# Side-chain requirements of a minibinder against a family 1 glycosylhydrolase

A methionine at the end of a helix, close to a tryptophan and several phenylalanines, marks the site considered here. The target is a family 1 glycosylhydrolase from Bacillota, possibly a single domain of it, and its partner is a 69-residue minibinder. All structures and binding outcomes are computed, and none comes from an experiment.

Target sequence: MNKFPKDFFWGGSIAAHQCEGAWQEGGKGPGIMDYCTAGSYEVPRRFTKEHEEGTLYPTHEAIDFYHRYKEDIKLFAKMGFTALRISIDWSRIFPNGDDNQPNQEGLDYYKDVIQTLIEYNIEPIVTLFHFEMPIHLVRKYNSWLNREI

Starting binder: SERFFDQLSEDDLNKPRRIRLGEDSGLVLDMFLFEDDDNYVVELQFFRADKDGNIRSAFPITRIVFKRN

Computed backbone of the complex, before any changes:
């Protein structure tokens, strides 16, 4: 038999920085991946202190999942995904990293993404810690490490 | 209700495929199905293409490894 077993589970995984785009929308603050350049055959990806003129930052637009998630999740369901792992871009929720209150627009986005997955019978698996951290916290953490070295 | 994954078979092994997922959405999937020991592995990368089919710097969704039950 050339076909996969019946009832095979199809899970997928997407990371917020790889798919969402909209890097300056919805009250989002700067995240570490917003400063990651595109690589090439001869030049690896790098993190820059500031955005460089003429340099491509692929996470700024990505595949625009931030605006298109309802359409995309419908297509994922049609493909047969039964589960999808997503990550949270914390710079959407805590734009400065140490905010006293969360950015409600960021919370509402992730709530609606999760609800959309559930509506299409795709089980959401949420990863709370990935590379999508507010740049303010990353710079503070790196400064702390450098003092110890 | 013929899901795309239900149509996959061992005939798709080691054959890279690029699939347009929606007529108007521009969402494109690169898929590579292979075996690794006793597992099937599906590598998926999603891109957004413009109306002319050009793929801008949209970046792939991470690879997915499934253990066979």
């Amino acid at each position: 038999m050339n076909k996969f077993p019946k009832d095979f589970f199809w899970g997928g995984s997407i990371a917020a920085h790889q798919c969402e785009g909209a890097w300056q929308e919805g009250g989002k603050g700067p995240g570490i991946m917003d400063y990651c350049t595109a690589g090439s055959y001869e030049v690896p990806r790098r993190f820059t202190k500031e955005h460089e003129e003429g340099t491509l930052y692929p996470t700024h637009e990505a595949i625009d999942f931030y605006h298109r998630y309802k359409e995309d999740i419908k297509l994922f369901a049609k493909m047969g995904f039964t589960a999808l792992r997503i990550s949270i871009d914390w710079s959407r929720i805590f734009p400065n990293g140490d905010d006293n209150q969360p950015n409600q627009e960021g919370l509402d986005y992730y709530k609606d993404v999760i609800q959309t997955l559930i509506e299409y019978n795709i089980e959401p698996i949420v990863t709370l810690f990935h590379f999508e951290m507010p740049i303010h916290l990353v710079r503070k953490y790196n400064s702390w490490l450098n003092r110890e070295i | 209700s013929e899901r795309f994954f239900d149509q996959l078979s061992e005939d798709d092994l080691n054959k890279p495929r690029r699939i347009r997922l929606g007529e108007d959405s521009g969402l494109v999937l690169d898929m590579f199905l292979f075996e690794d020991d006793d597992n099937y592995v599906v590598e998926l990368q999603f891109f957004r293409a413009d109306k002319d089919g050009n793929i801008r710097s949209a970046f792939p969704i991470t690879r997915i490894v499934f253990k066979r039950n």

The binder's N-terminal loop lies against that methionine, M79, while its four strands cover hydrophobic target residues including F4, W10, L75 and F81. Each mutant is built on and compared with the baseline, the best design so far. Substitutions always refer to the binder.

## 1. F5Y+S25K+R48G

Binder loop residue F5 rests against target W10, M79, G80 and F81, and S25 meets target R68 and E71. R48, on strand 3, forms a salt bridge with target D72 and a hydrogen bond to the I63 backbone. The mutant is predicted to bind much more weakly, and no reliable pose emerges. Loss of the arginine's contacts is a plausible cause, although the substitutions cannot be separated.

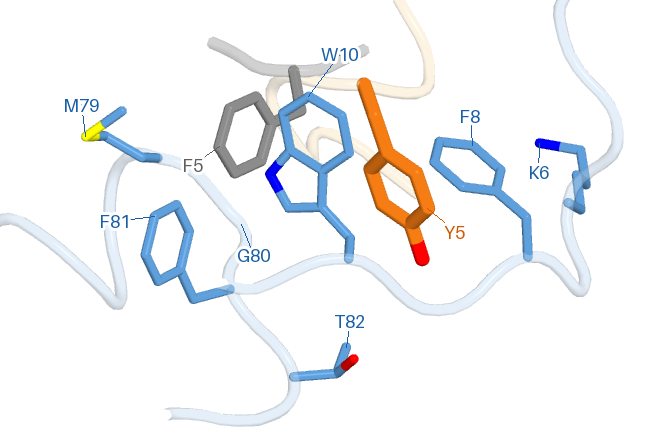
F5Y is shown with the old side chain gray, the new one orange and target residues, including W10, M79 and F81, blue. Dashes in these pictures mark polar contacts in a single prediction; some don't hold up in repeat predictions, and the text doesn't count them.

## 2. L21D+R48E+R56K

L21, on binder strand 1, touches target M79, while R48 and loop residue R56 pair with target D72 and E61, respectively. This combination ranks far lower and cannot be placed with confidence. Glutamate may be repelled by target D72, and aspartate probably suits the methionine's surroundings poorly.

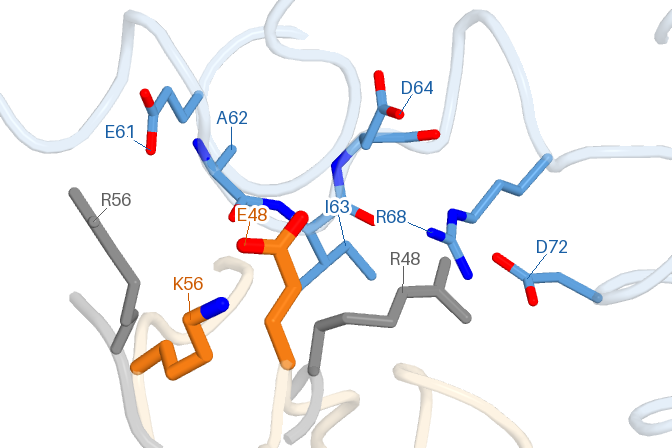
R48E and R56K are overlaid on the earlier pose, near target E61, R68 and D72.

## 3. F4L+F5L+P60A

Binder F4 and F5 both contact target M79 and form backbone hydrogen bonds with it, while P60, on strand 4, only grazes target Q18. Together the substitutions are expected to enhance affinity greatly, and the mutant becomes the baseline.

Both leucines keep the backbone bonds, and A60 settles against target Q18. Binder L21 and F66 gain contacts with target L75 and F4, while L29 and I64 lose those with target M79 and G12. Leucine may fit the helix end more easily than a ring, and removing proline may relax the strand, but no single change can be credited.

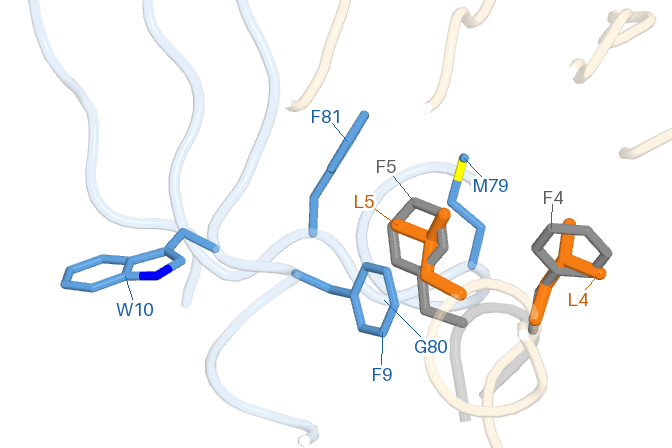
F4L and F5L appear beside target W10, M79, G80 and F81.

## 4. S9Q+Y40W

Binder loop residue S9 lies against target N2 and K3, and Y40, on strand 3, against target F4. The pair is predicted to impair binding severely. W40 still meets target F4, but Q9 retains only K3, and binder E2 loses a salt bridge to that lysine. Larger side chains may disturb the fit around the target's N-terminus, outweighing new contacts with target Q18 and G12.

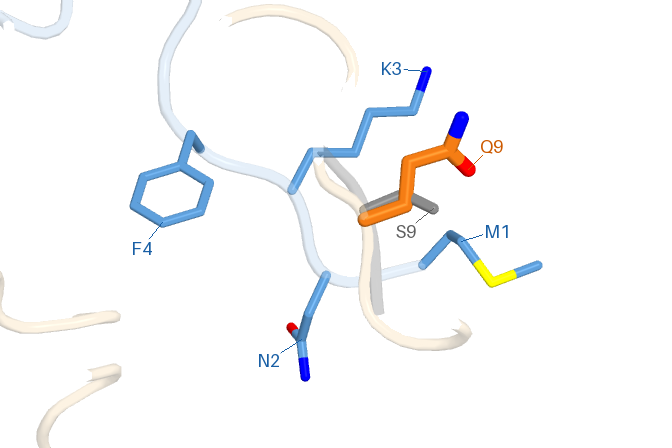
S9Q is drawn with target residues M1 to F4.

## 5. S57G+F59Y

These binder loop residues make only glancing contact, S57 with target L56 and F59 with target Q18 and I63. The mutant is predicted to bind more tightly, and both substitutions join the baseline. G57 has no lasting partner and Y59 remains peripheral, so the contacts do not explain the gain.

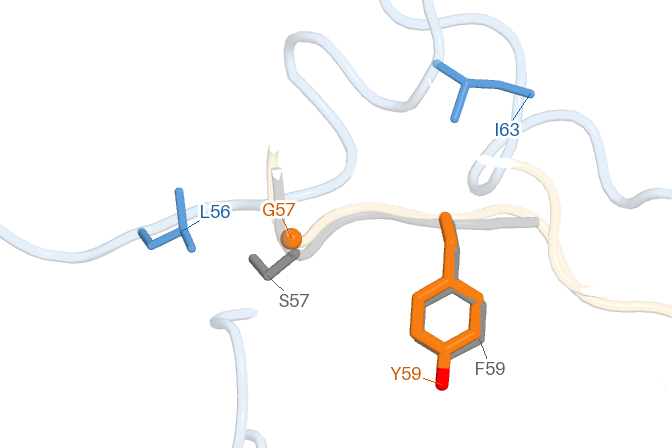
S57G and F59Y are shown with target L56 and I63.

## 6. L33M

L33, on binder strand 2, sits against target F4. Methionine here is expected to reduce affinity. The contact survives, so the cost may lie in replacing a compact, branched side chain with a more flexible one.

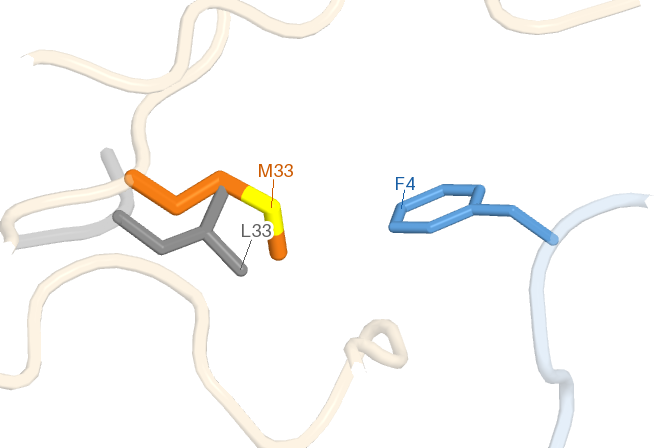
L33M appears next to target F4.

## 7. L33M+D37G

The same substitution opposite target F4 is paired with one at binder D37, a loop residue with no stable target contact. This mutant ranks lower than the baseline. M33 keeps its partner, G37 finds none, and binder L21 gains contact with target M79. The methionine alone could account for the result.

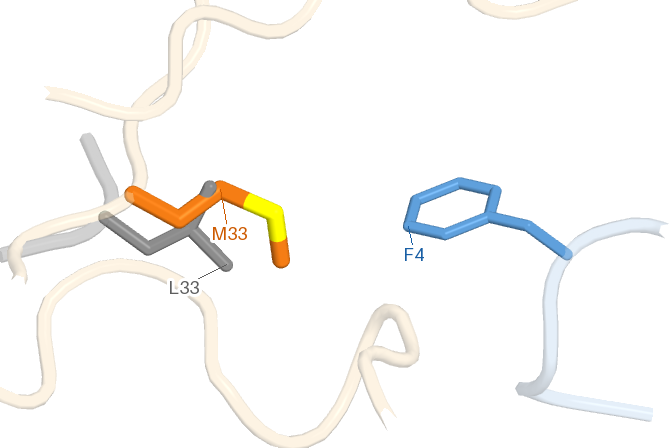
L33M in the double mutant is drawn with target F4.

## 8. R3A+S9E+S25H

In the binder's loops, R3 touches target G80, S9 target K3, and S25 target E71. Predicted binding is much weaker, with no dependable pose. Histidine might crowd the target helix, but its effect is not isolated.

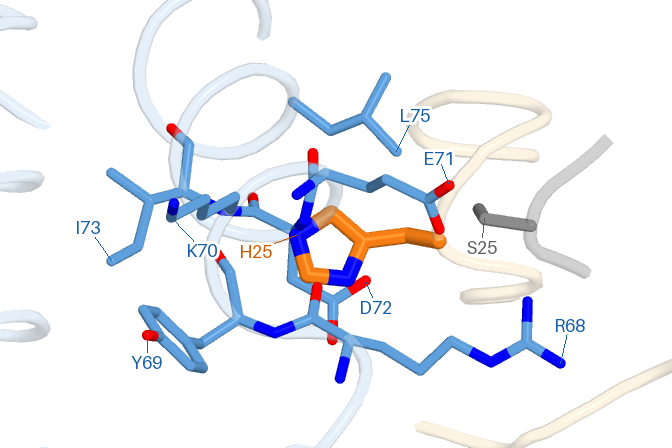
S25H is superimposed on the earlier pose, beside target R68, E71 and D72.

## 9. A58G

Binder loop residue A58 nestles against target P58 and A62. Removing its methyl group is predicted to impair binding. G58 instead forms a backbone hydrogen bond with target P58, binder A60 trades target C19 for I14, and I61 loses its bond to target Q18. The methyl group probably helps position the adjoining strand.

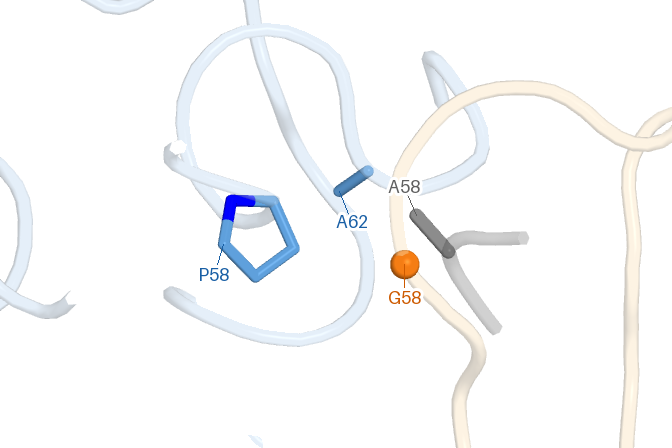
A58G is shown near target P58 and A62.

## 10. L27R

L27, on binder strand 2, lies across target D72 and L75. The arginine mutant ranks far lower, and its placement is uncertain. Despite the nearby aspartate, this position seems to need nonpolar packing, and extra positive charge may be unwelcome near target R68 and binder R48.

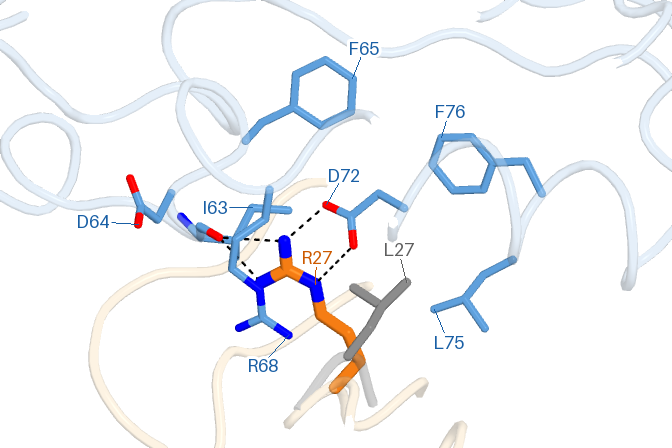
L27R appears among target R68, D72, L75 and F76.

## 11. L4M+D6N+Y40F

Binder L4 contacts target M79, neighbouring loop residue D6 hydrogen-bonds to target W10, and Y40 meets target F4. These changes are expected to reduce affinity sharply. No trustworthy pose results. Asparagine may be a poorer acceptor for the tryptophan, although either other substitution could be responsible.

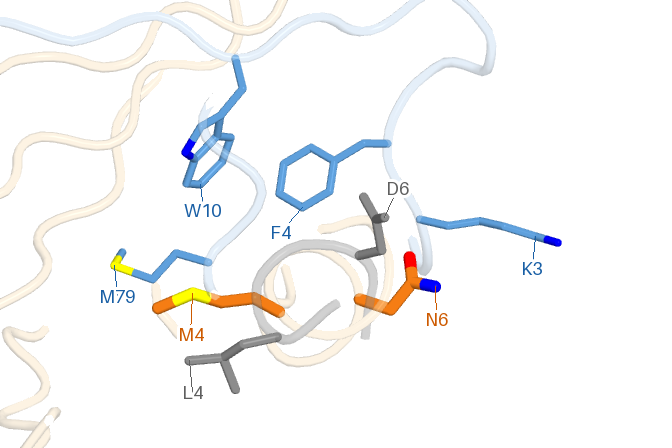
L4M and D6N are drawn with target K3, F4, W10 and M79.

## 12. L27F+R48E+F66W

Binder L27 and R48 both contact target D72, while F66, on strand 4, meets target F4, F8 and W10. The mutant is predicted to bind far more weakly, and its pose is unresolved. Charge reversal opposite D72 is again a likely contributor, and the larger rings may add crowding.

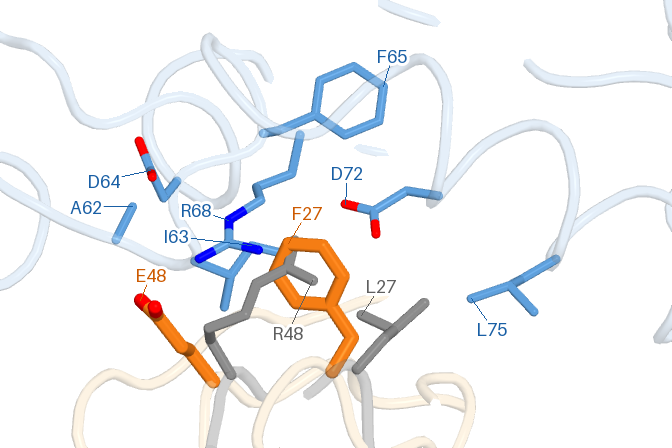
R48E and L27F are laid onto the earlier pose, near target I63, D72 and L75.

## 13. E2Q+R3L+L4I

In the binder's N-terminal loop, E2 forms a salt bridge with target K6, R3 touches target G80, and L4 contacts target M79. The mutant ranks much lower. I4 preserves the leucine's contacts, L3 also reaches target K78, and binder L29 regains target M79, but Q2 has no steady partner. Added packing may not compensate for the lost charges or for branching close to the backbone.

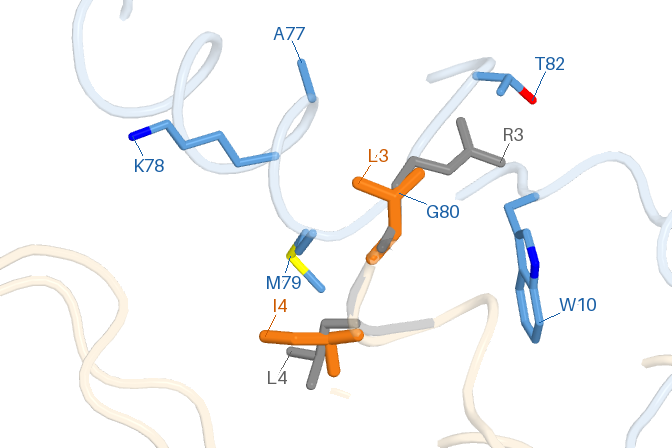
R3L and L4I are shown beside target K78, M79 and G80.

## 14. L5M+I61R

In the current baseline, binder L5 touches target W10, M79, G80 and F81, and I61, on strand 4, bonds through its backbone to target Q18. A large reduction in affinity is expected. R61 keeps that bond, whereas M5 loses target G80 and F81, and binder D6 releases W10. This suggests a poorly seated N-terminal loop, without excluding a cost from the arginine.

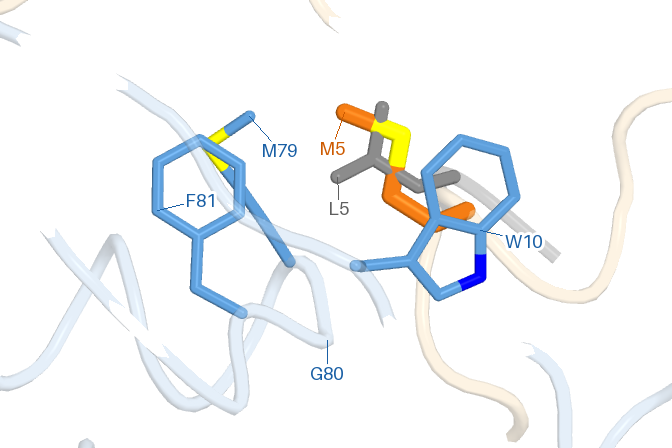
L5M appears with target W10, M79, G80 and F81.

## 15. A58G+R68K

Binder A58 rests on target P58 and A62, while the binder's own R68, near its C-terminus, has no persistent target contact. The pair is predicted to bind more weakly. G58 forms backbone hydrogen bonds with both of the alanine's partners, and K68 remains unengaged. As with A58G alone, such bonds seem not to replace the methyl group's packing.

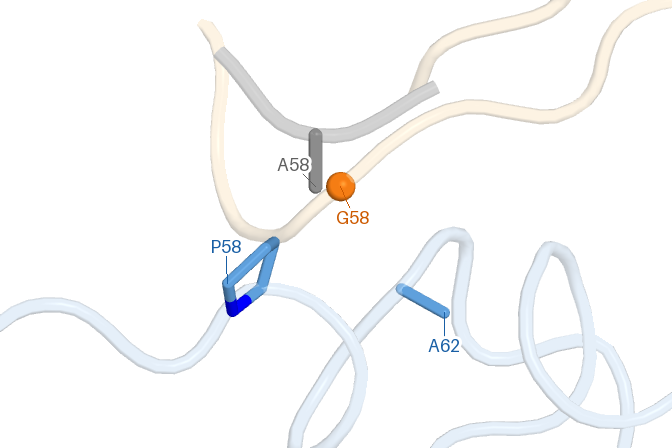
A58G in the double mutant is shown with target P58 and A62.

## 16. L4M+L5M+E10Q

Binder L4 and L5 engage target M79, and E10, further along the loop, hydrogen-bonds to target N2. These substitutions are predicted to impair binding greatly, leaving no reliable pose. Each methionine has appeared in another low-ranking mutant, which hints at a preference for leucine, but neither is tested alone.

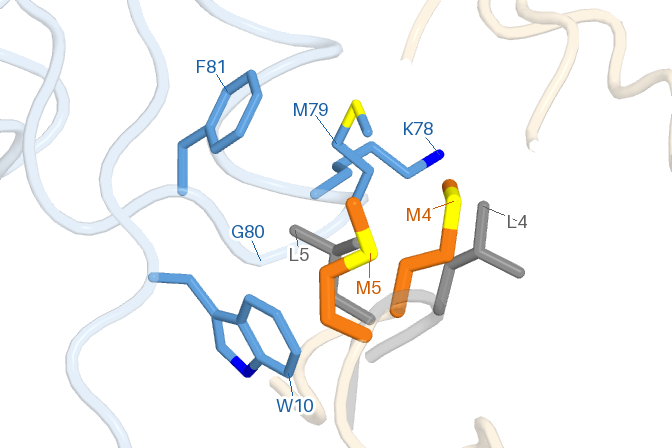
L4M and L5M are overlaid on the earlier pose, around target W10, M79 and F81.

## 17. L4V+L5V+I64E

The two leucines beside target M79 change along with binder I64, a strand 4 residue touching target W10. The mutant ranks far below the baseline. V4 shifts its backbone bond to target K78, V5 loses target G80 and F81, and E64 lies against target G11 and G12. Among other gains and losses, binder D6 gives up its bond to target W10. Valine may be too short, and a carboxylate is probably costly beside this aromatic patch.

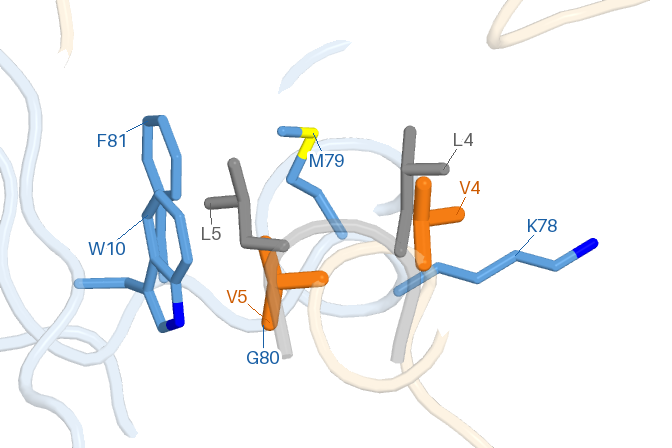
L4V and L5V are drawn with target K78, M79, G80 and F81.

## 18. Q45K

Q45, on binder strand 3, makes no sustained contact with the target. Lysine is predicted to improve binding and is carried forward. K45 has no steady partner either, and binder A58 loses contact with target P58, so the interface offers no direct explanation.

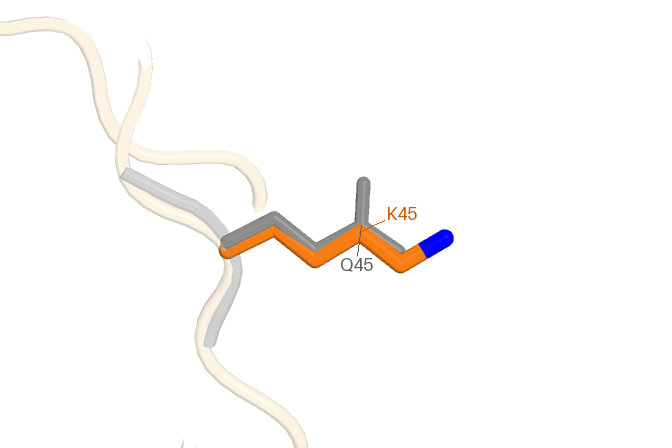
Q45K is shown with no target residue near enough to draw.

## The resulting design and the target's preferences

Mutant 18 is the best design overall. It carries F4L+F5L+Q45K+S57G+F59Y+P60A, has a confidently modelled interface and ranks far higher than the starting binder.

Final binder: SERLLDQLSEDDLNKPRRIRLGEDSGLVLDMFLFEDDDNYVVELKFFRADKDGNIRGAYAITRIVFKRN

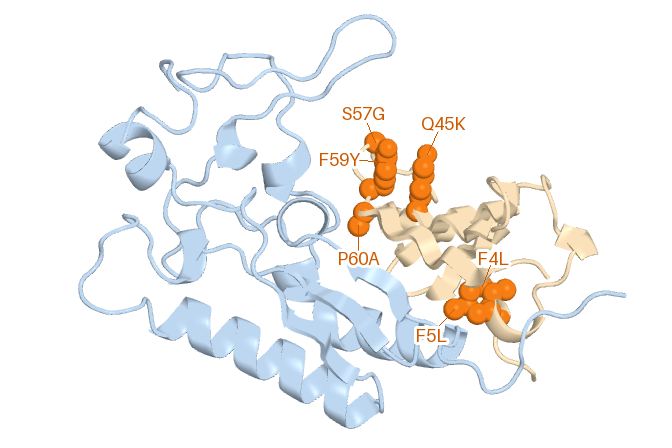
The final complex shows the target in pale blue and the binder in pale orange, with substituted side chains as orange spheres.

The predictions favor a loop that holds target M79 through backbone hydrogen bonds, with leucines at binder positions 4 and 5. Acidic residues at binder positions 2 and 6 supply polar contacts to target K6 and W10. Along the target helix, the preferred binder has leucine at 27 against L75 and arginine at 48 opposite D72. Of these positions, only 27 is tested in isolation.

Elsewhere, the models favor binder L33 against target F4, alongside the aromatic Y40 and F66, and small alanines at 58 and 60 against target A62, Q18 and C19. Binder K45, G57 and Y59 accompany predicted gains without an evident structural cause. The predictions argue against charge at the hydrophobic contacts, removal or reversal of the charge at binder position 48, methionine in place of interface leucines, and glycine at position 58.